Designing a minibinder for ketosteroid isomerase

The target is a bacterial ketosteroid isomerase. Its binding site is a largely hydrophobic patch formed by helical segments and the loop between them.

Target sequence: MSEMEMLIDRFYLAFAARDAGAMATCYHQDVHFRDEVFDLKGAEASGMWRMLCAKGKDMRIQHSDIHTEGDVVHAHWEAHYTFGATGRHVHNIIEATFRFSDGKIIEHTDQFDFHNWSKQALGTTGLLLGWTPYLRSKVQSKAAAQLKAYLNKNQ

Starting binder sequence: SVFEELMSLLEGVRSVIRALPGYSPEQQKEMRRKAEAVLDKIEEMVYYYADEDGRLTQEQKKLLLKKVKALREKIPQ

Folding the sequences together gives this model.
């Protein structure tokens, strides 16, 4: 494994151990994180992982298939958890890409099937509306508000 | 409540219908098909919860079915 591939392995091992501090050391100060729900820069990106570590008491994650294509590192990871708002069980499957600056993650993109996630997390509402921009925007807004509240409380 | 959940589903369909012109013709065709299917399912749920389950009143049933009909008519052919 390359140096950057080892960094990504450490990132996911830290996440599995709920070590948000160790995760944050992997990020460049100007990191840009985005997935289907969040679009975050800098300290807010690390703060999102810290929130997930704090709130995800039953969360289990596995990662695999760390490999490099050009200057991008790819990884596969999966999460099993209870979605707090509904109590429903989620198994999410994520493909991640990473770009680096100064030996740290500067771009991090997670991709997953939002409709499939919403069916699991939200039940009938997710099944029927998970394909719509309406539900996606609603989920994004609630997630952003939750993160903002978390970061304000934990200053 | 069941009523609030069904109203939220209808709002989602309304949002999709309003957004249709911003998509490609191929995307619009698939989105129209899916919106019709969602309205069909909502209608089934309205009849079930009003006439078999009882968690919807007959007045709520009438309102929800009126909204389903109005939205179905707004989906371009």

The site runs from Leu122 to Lys138, with Trp131 and Thr132 in the loop. Below, residues numbered above 100 belong to the target and all others to the 77-residue binder. All structures and effects on binding are computed, and none has been tested experimentally. Each mutant is made from, and compared with, the current lead, meaning the best design so far.

1. Problem: Ile42, in binder helix 2, has no steady target contact. What does p.Ile42Val do? Solution: The mutant ranks lower. Val42 also makes no steady contact, but Val38 loses its packing against Trp131, suggesting an indirect effect.

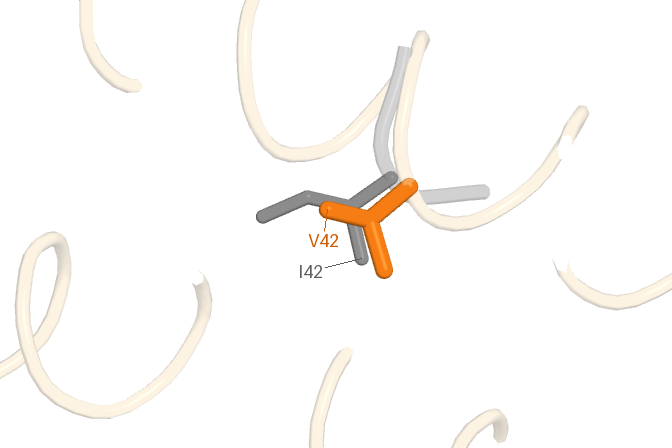
Close-up of p.Ile42Val, old side chain gray and new orange, with no target residue (blue in other close-ups) near enough to draw. Dashes in these pictures mark polar contacts in a single prediction; some don't hold up in repeat predictions, and the text doesn't count them.

2. Problem: Val38, in helix 2, rests against Leu128 and Trp131. How does p.Val38Tyr fare? Solution: Computed binding drops sharply. No reliable bound arrangement emerges, probably because the ring is too large for the space valine fills.

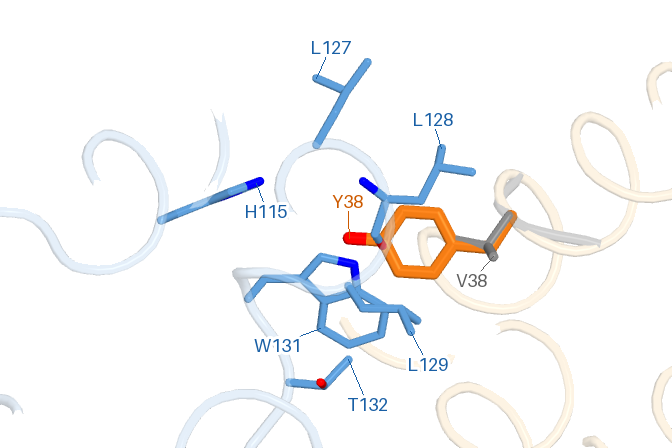
The p.Val38Tyr mutant overlaid on the earlier pose, with target Leu128 and Trp131.

3. Problem: Gly12, in helix 1, grazes Leu129 and Tyr134. What follows from p.Gly12Phe? Solution: It is predicted to weaken binding greatly. The binder cannot be placed with confidence, which suggests the helix passes too close to the target to fit a ring here.

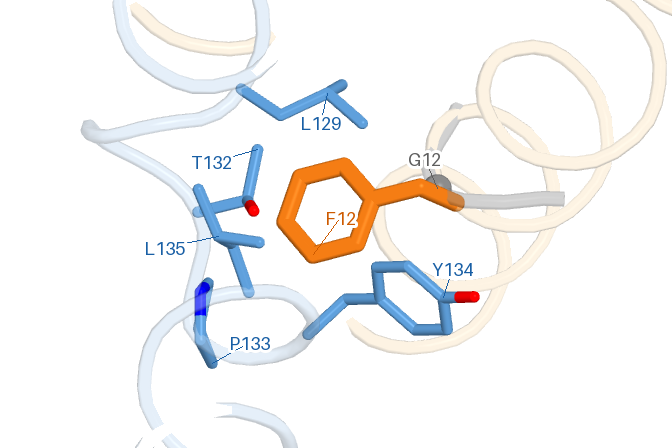
The p.Gly12Phe mutant overlaid on the earlier pose, with target Leu129, Tyr134 and Leu135.

4. Problem: Leu9 contacts Leu128 and Leu129, loop residue Tyr23 brushes Pro133, Lys34 meets Trp131, and Met45 meets Thr124. How does p.Leu9Pro + p.Tyr23Glu + p.Lys34Arg + p.Met45Gly rank? Solution: Far lower, with no dependable model of the complex. Proline and glycine both tend to destabilize helices, though no single edit can be blamed.

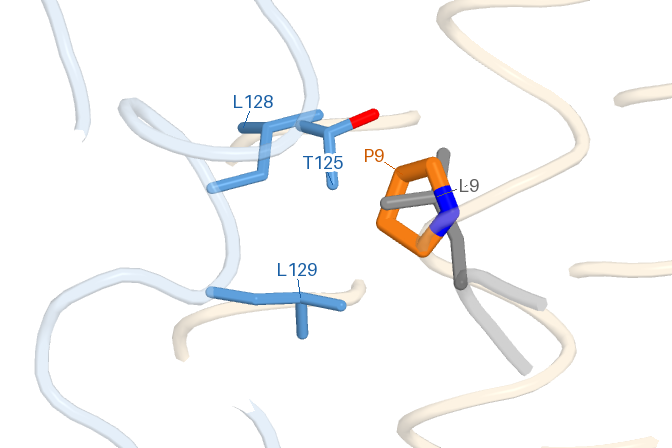
The p.Leu9Pro edit beside target Thr125, Leu128 and Leu129.

5. Problem: Leu9, in helix 1, lies against Leu128 and Leu129. What does p.Leu9Ile do? Solution: Computed binding rises sharply, and this mutant becomes the current lead. Ile9 keeps both leucine contacts and adds Thr124 and Thr125, while Glu5 gains a hydrogen bond to Thr125. Branching nearer the backbone seems to fit this surface better.

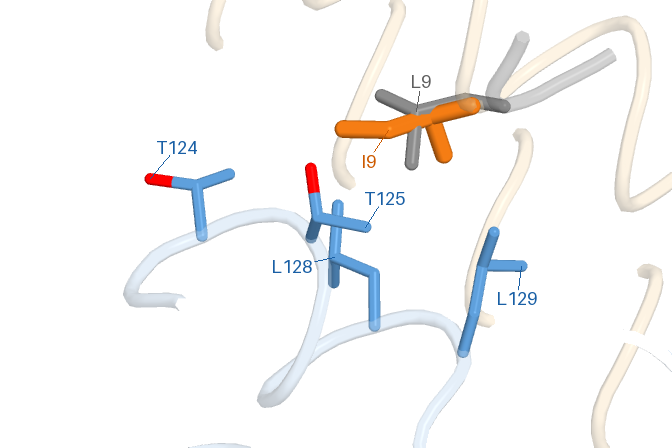
The p.Leu9Ile edit among target Thr124, Thr125, Leu128 and Leu129.

6. Problem: Ile9 now spans Thr124, Thr125, Leu128 and Leu129. How does p.Ile9Met compare? Solution: It gives a poorer predicted binder. Met9 loses Leu128, although Ser8 gains a hydrogen bond to Lys138 and Glu11 reaches Tyr134. The flexible, unbranched chain probably fills the space less snugly.

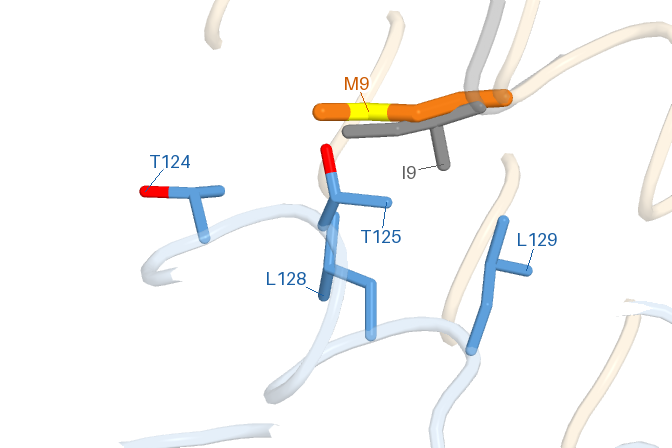
The p.Ile9Met edit among target Thr124, Thr125, Leu128 and Leu129.

7. Problem: Met31, in helix 2, leans on Trp131. What happens with p.Met31His? Solution: Computed binding is essentially unchanged, and the edit is not kept. His31 also meets Trp131, so either side chain appears able to cover the indole ring.

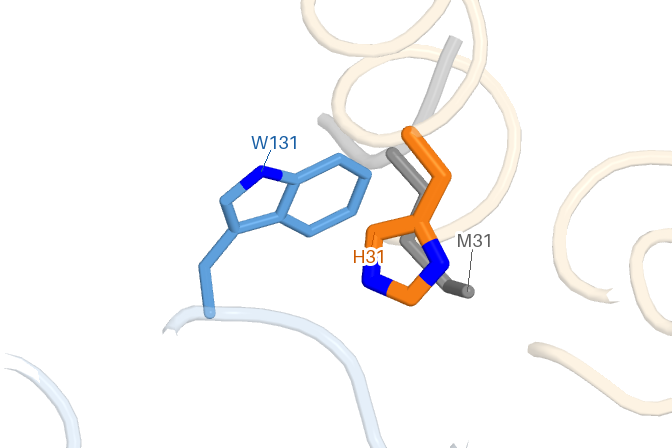
The p.Met31His edit beside target Trp131.

8. Problem: Gly12 lies just within reach of Leu129 and Tyr134. How does p.Gly12Ala fare? Solution: The mutant ranks far lower, and its placement is uncertain. Since a methyl group is as unwelcome as a ring, there is probably no room for a side chain here.

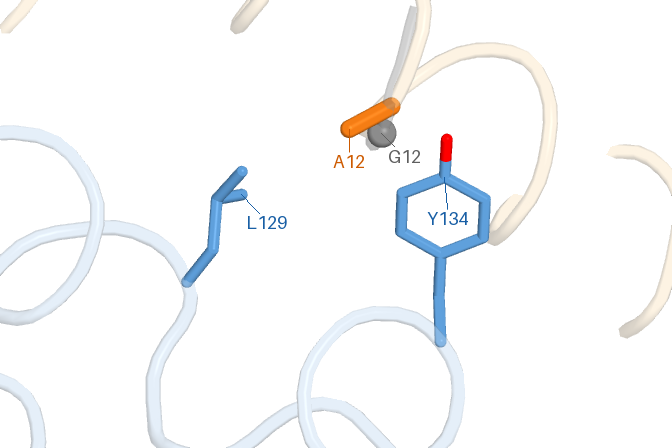
The p.Gly12Ala edit beside target Leu129 and Tyr134.

9. Problem: Ile9 covers Thr124, Thr125, Leu128 and Leu129, Ala35 grazes Trp131, and Lys41 and, faintly, Ile42 touch Leu128. What does p.Ile9Trp + p.Ala35Leu + p.Lys41Gln + p.Ile42Val do? Solution: Computed binding falls steeply, leaving no trustworthy complex. Crowding by Trp9 is plausible, but the edits' effects cannot be separated.

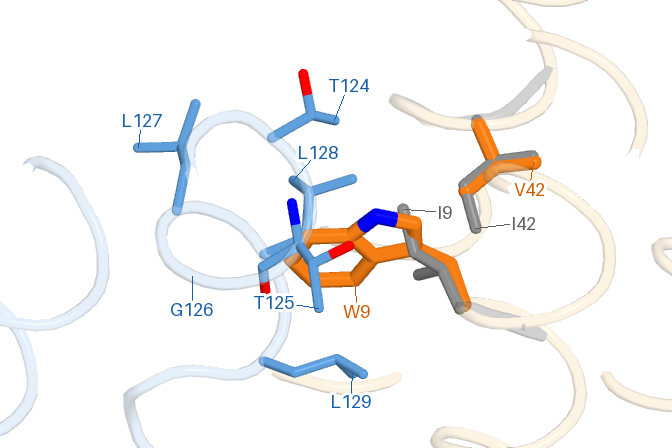
The p.Ile9Trp + p.Ile42Val edits overlaid on the earlier pose, with target Thr124 through Leu129.

10. Problem: Ser15 contacts Tyr134, Tyr23 brushes Pro133, Lys34 meets Trp131, and Val38 meets Leu128 and Trp131. Where does p.Ser15Tyr + p.Tyr23Leu + p.Lys34Tyr + p.Val38Tyr rank? Solution: Much lower, with no clear binding arrangement. Tyr38 was damaging alone and may be explanation enough.

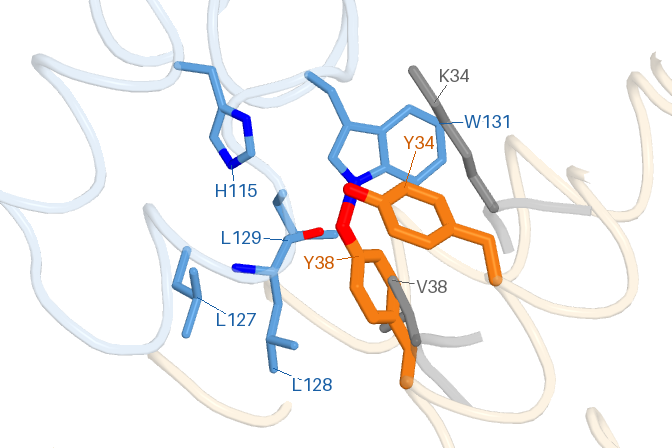
The p.Lys34Tyr + p.Val38Tyr edits near target Leu128 and Trp131.

11. Problem: Ala35, in helix 2, only skims Trp131. What follows from p.Ala35Leu? Solution: It is predicted to strengthen binding and joins Ile9 in the current lead. Leu35 packs against Trp131, probably burying more of the ring. Meanwhile, Val16 trades Trp131 for Tyr134, and Glu5 loses its hydrogen bond.

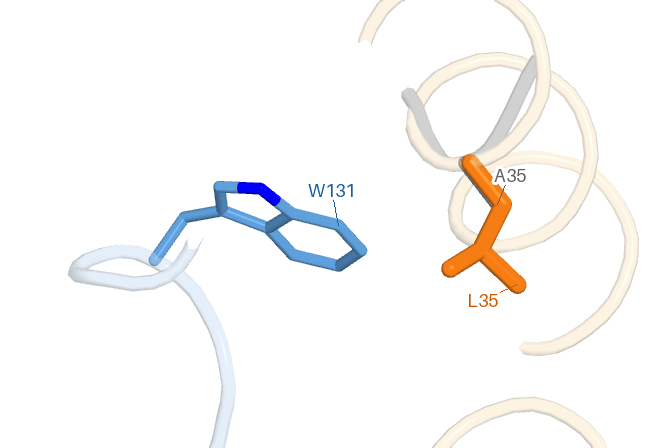
The p.Ala35Leu edit beside target Trp131.

12. Problem: Ser15 touches Tyr134, Lys34 touches Trp131, Val38 bridges Leu128 and Trp131, and Met45 meets Thr124. How does p.Ser15Leu + p.Lys34Phe + p.Val38Tyr + p.Met45Asn compare? Solution: It is a much poorer predicted binder and cannot be positioned reliably. Tyr38 is again the suspect, though the other edits may contribute.

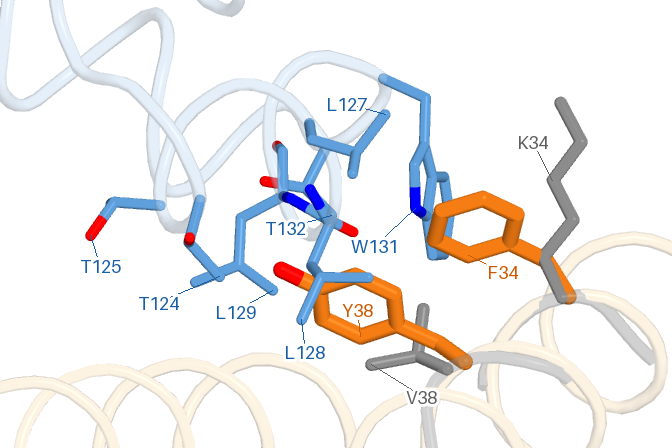
The p.Lys34Phe + p.Val38Tyr edits overlaid on the earlier pose, with target Leu128 and Trp131.

13. Problem: In the current lead, Ile42 rests on Leu128. What does p.Ile42Val do here? Solution: The mutant ranks about level and is not kept. Val42 scarcely reaches Leu128, Val16 loses Tyr134, and Glu5 regains its bond to Thr125. The contrast with mutant 1 suggests that this edit's effect depends on its surroundings.

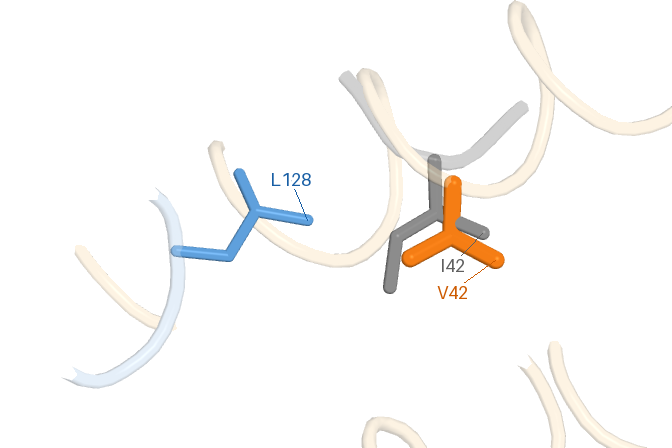
The p.Ile42Val edit beside target Leu128.

14. Problem: Ser8, in helix 1, has no steady target contact. What happens with p.Ser8Phe? Solution: Computed binding hardly moves, so the current lead stays. Phe8 meets Thr125 and Glu5 hydrogen-bonds to that residue's side chain and backbone, but Val16 loses Tyr134. The gains and the loss may cancel.

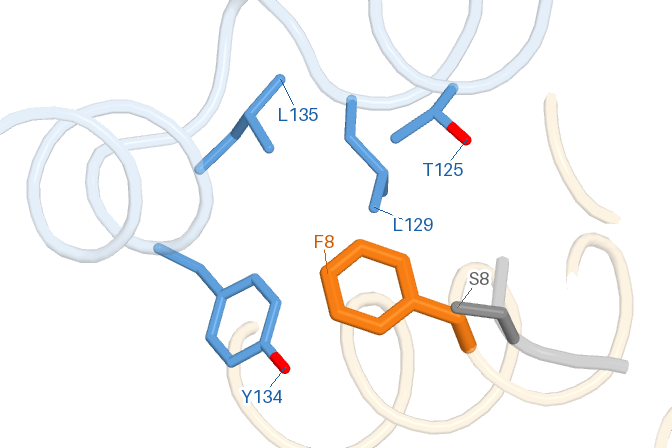
The p.Ser8Phe edit with target Thr125, Leu129, Tyr134 and Leu135.

15. Problem: Ser8 lacks a steady partner, Met31 and Leu35 contact Trp131, and Ile42 contacts Leu128. How does p.Ser8Phe + p.Met31His + p.Leu35Ala + p.Ile42Val fare? Solution: It ranks higher, and all four edits pass into the current lead. Phe8 nestles among Thr125, Leu129, Tyr134 and Leu135, Glu5 hydrogen-bonds to Thr125, and Glu11 reaches Tyr134. His31 keeps Trp131, while Ala35 and Val42 only graze their partners. Ile9 loses Thr124, Val16 loses Tyr134, and Tyr23 loses Pro133. Three edits were neutral in their latest single tests and the fourth reverses a gain, so the benefit seems cooperative, perhaps through a shift that seats Phe8 more deeply.

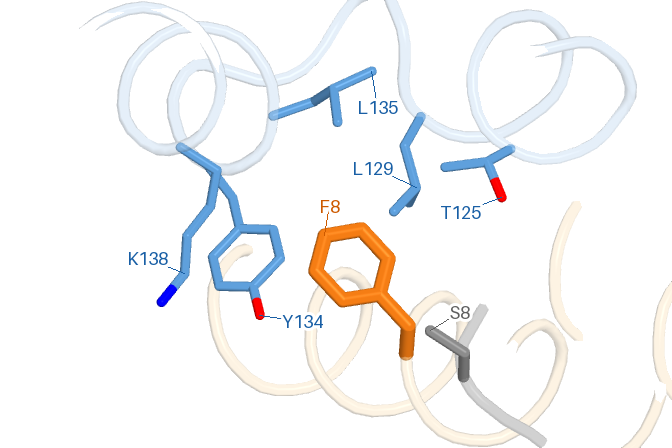
The p.Ser8Phe edit with target Thr125, Leu129, Tyr134, Leu135 and Lys138.

16. Problem: Glu5, in helix 1, hydrogen-bonds to the side chain and backbone of Thr125. What does p.Glu5Met do? Solution: Predicted binding is about the same, and Glu5 stays. Met5 lies against Thr124 instead, so nonpolar contact may offset the lost bonds.

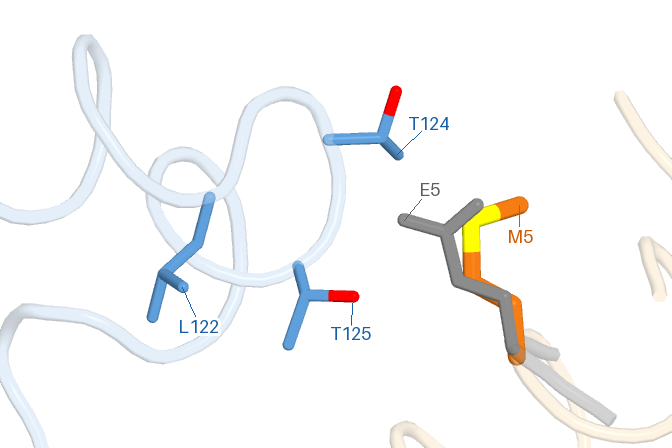
The p.Glu5Met edit near target Leu122, Thr124 and Thr125.

17. Problem: Glu5 bonds to Thr125, Phe8 contacts Thr125, Leu129, Tyr134 and Leu135, Ser15 meets Tyr134, and His31 meets Trp131. How does p.Glu5Phe + p.Phe8Pro + p.Ser15Arg + p.His31Met compare? Solution: Computed binding goes far down. Phe5 touches Thr124, Pro8 merely brushes Leu129, Arg15 keeps Tyr134, and Met31 meets Trp131 and Pro133. Tyr23 and Val38 gain contacts, while Glu11 and Met45 lose theirs. Exchanging a buried ring for helix-breaking proline is a likely cause, but is not tested alone.

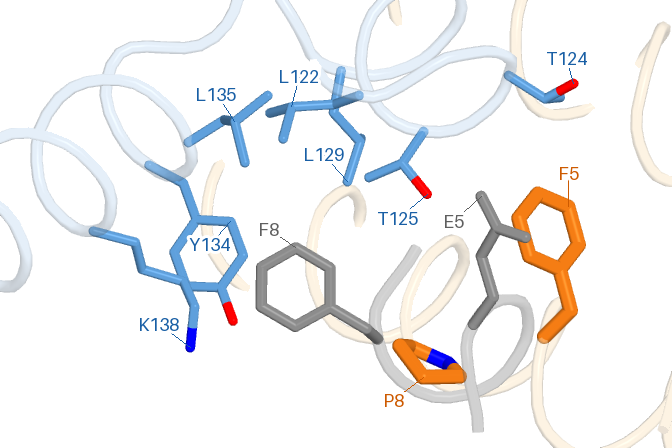
The p.Glu5Phe + p.Phe8Pro edits near target Thr124, Thr125, Leu129 and Tyr134.

18. Problem: Glu11, in helix 1, lies against Tyr134. What follows from p.Glu11Asn? Solution: The ranking is essentially unchanged, and Glu11 stays. The shorter Asn11 hardly reaches Tyr134, suggesting that this contact adds little.

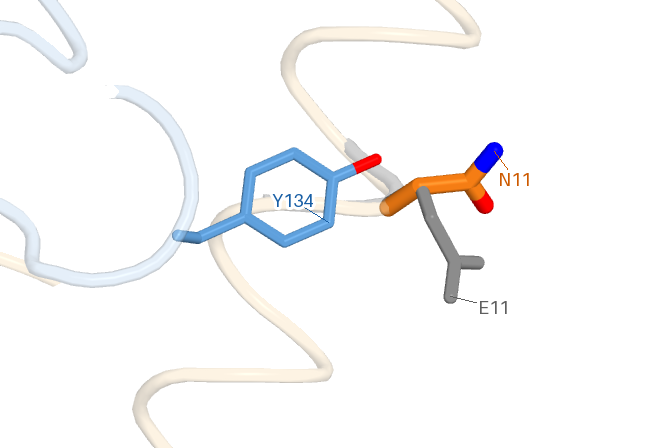
The p.Glu11Asn edit beside target Tyr134.

The best design overall is mutant 15, which differs from the start by p.Ser8Phe + p.Leu9Ile + p.Met31His + p.Ile42Val. It ranks far higher than the start, and its interface is modeled with confidence.

Final binder sequence: SVFEELMFILEGVRSVIRALPGYSPEQQKEHRRKAEAVLDKVEEMVYYYADEDGRLTQEQKKLLLKKVKALREKIPQ

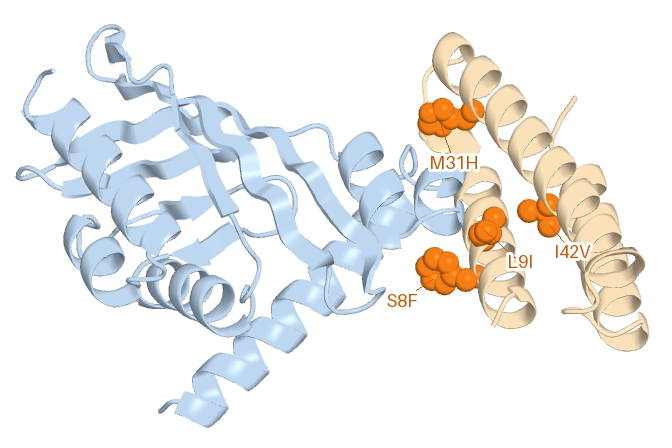
The final complex, target pale blue and binder pale orange, with side chains that differ from the start as orange spheres.

For this target, the predictions favor two helices fitted closely around a hydrophobic patch. On binder helix 1, the clearest preferences are isoleucine at position 9, against Thr125, Leu128 and Leu129, and glycine at position 12. Phenylalanine at position 8 extends the packing to Tyr134 and Leu135, but ranks higher only alongside other edits. Ser15 contacts Tyr134 and Val16 contacts the target loop, while position 5 accepts glutamate or methionine and position 11 glutamate or asparagine.

On helix 2, the predictions favor compact valine at position 38, which flanks Leu128 together with Lys41, while Met45 covers Thr124. Trp131 is met by Lys34 and by either histidine or methionine at position 31. The preferred size of the aliphatic residues at positions 35 and 42 appears to depend on the rest of the binder. The models argue against adding a side chain at position 12, placing tyrosine at 38 or using methionine at 9. On the weaker evidence of combined edits, they also disfavor tryptophan at 9 and proline within helix 1.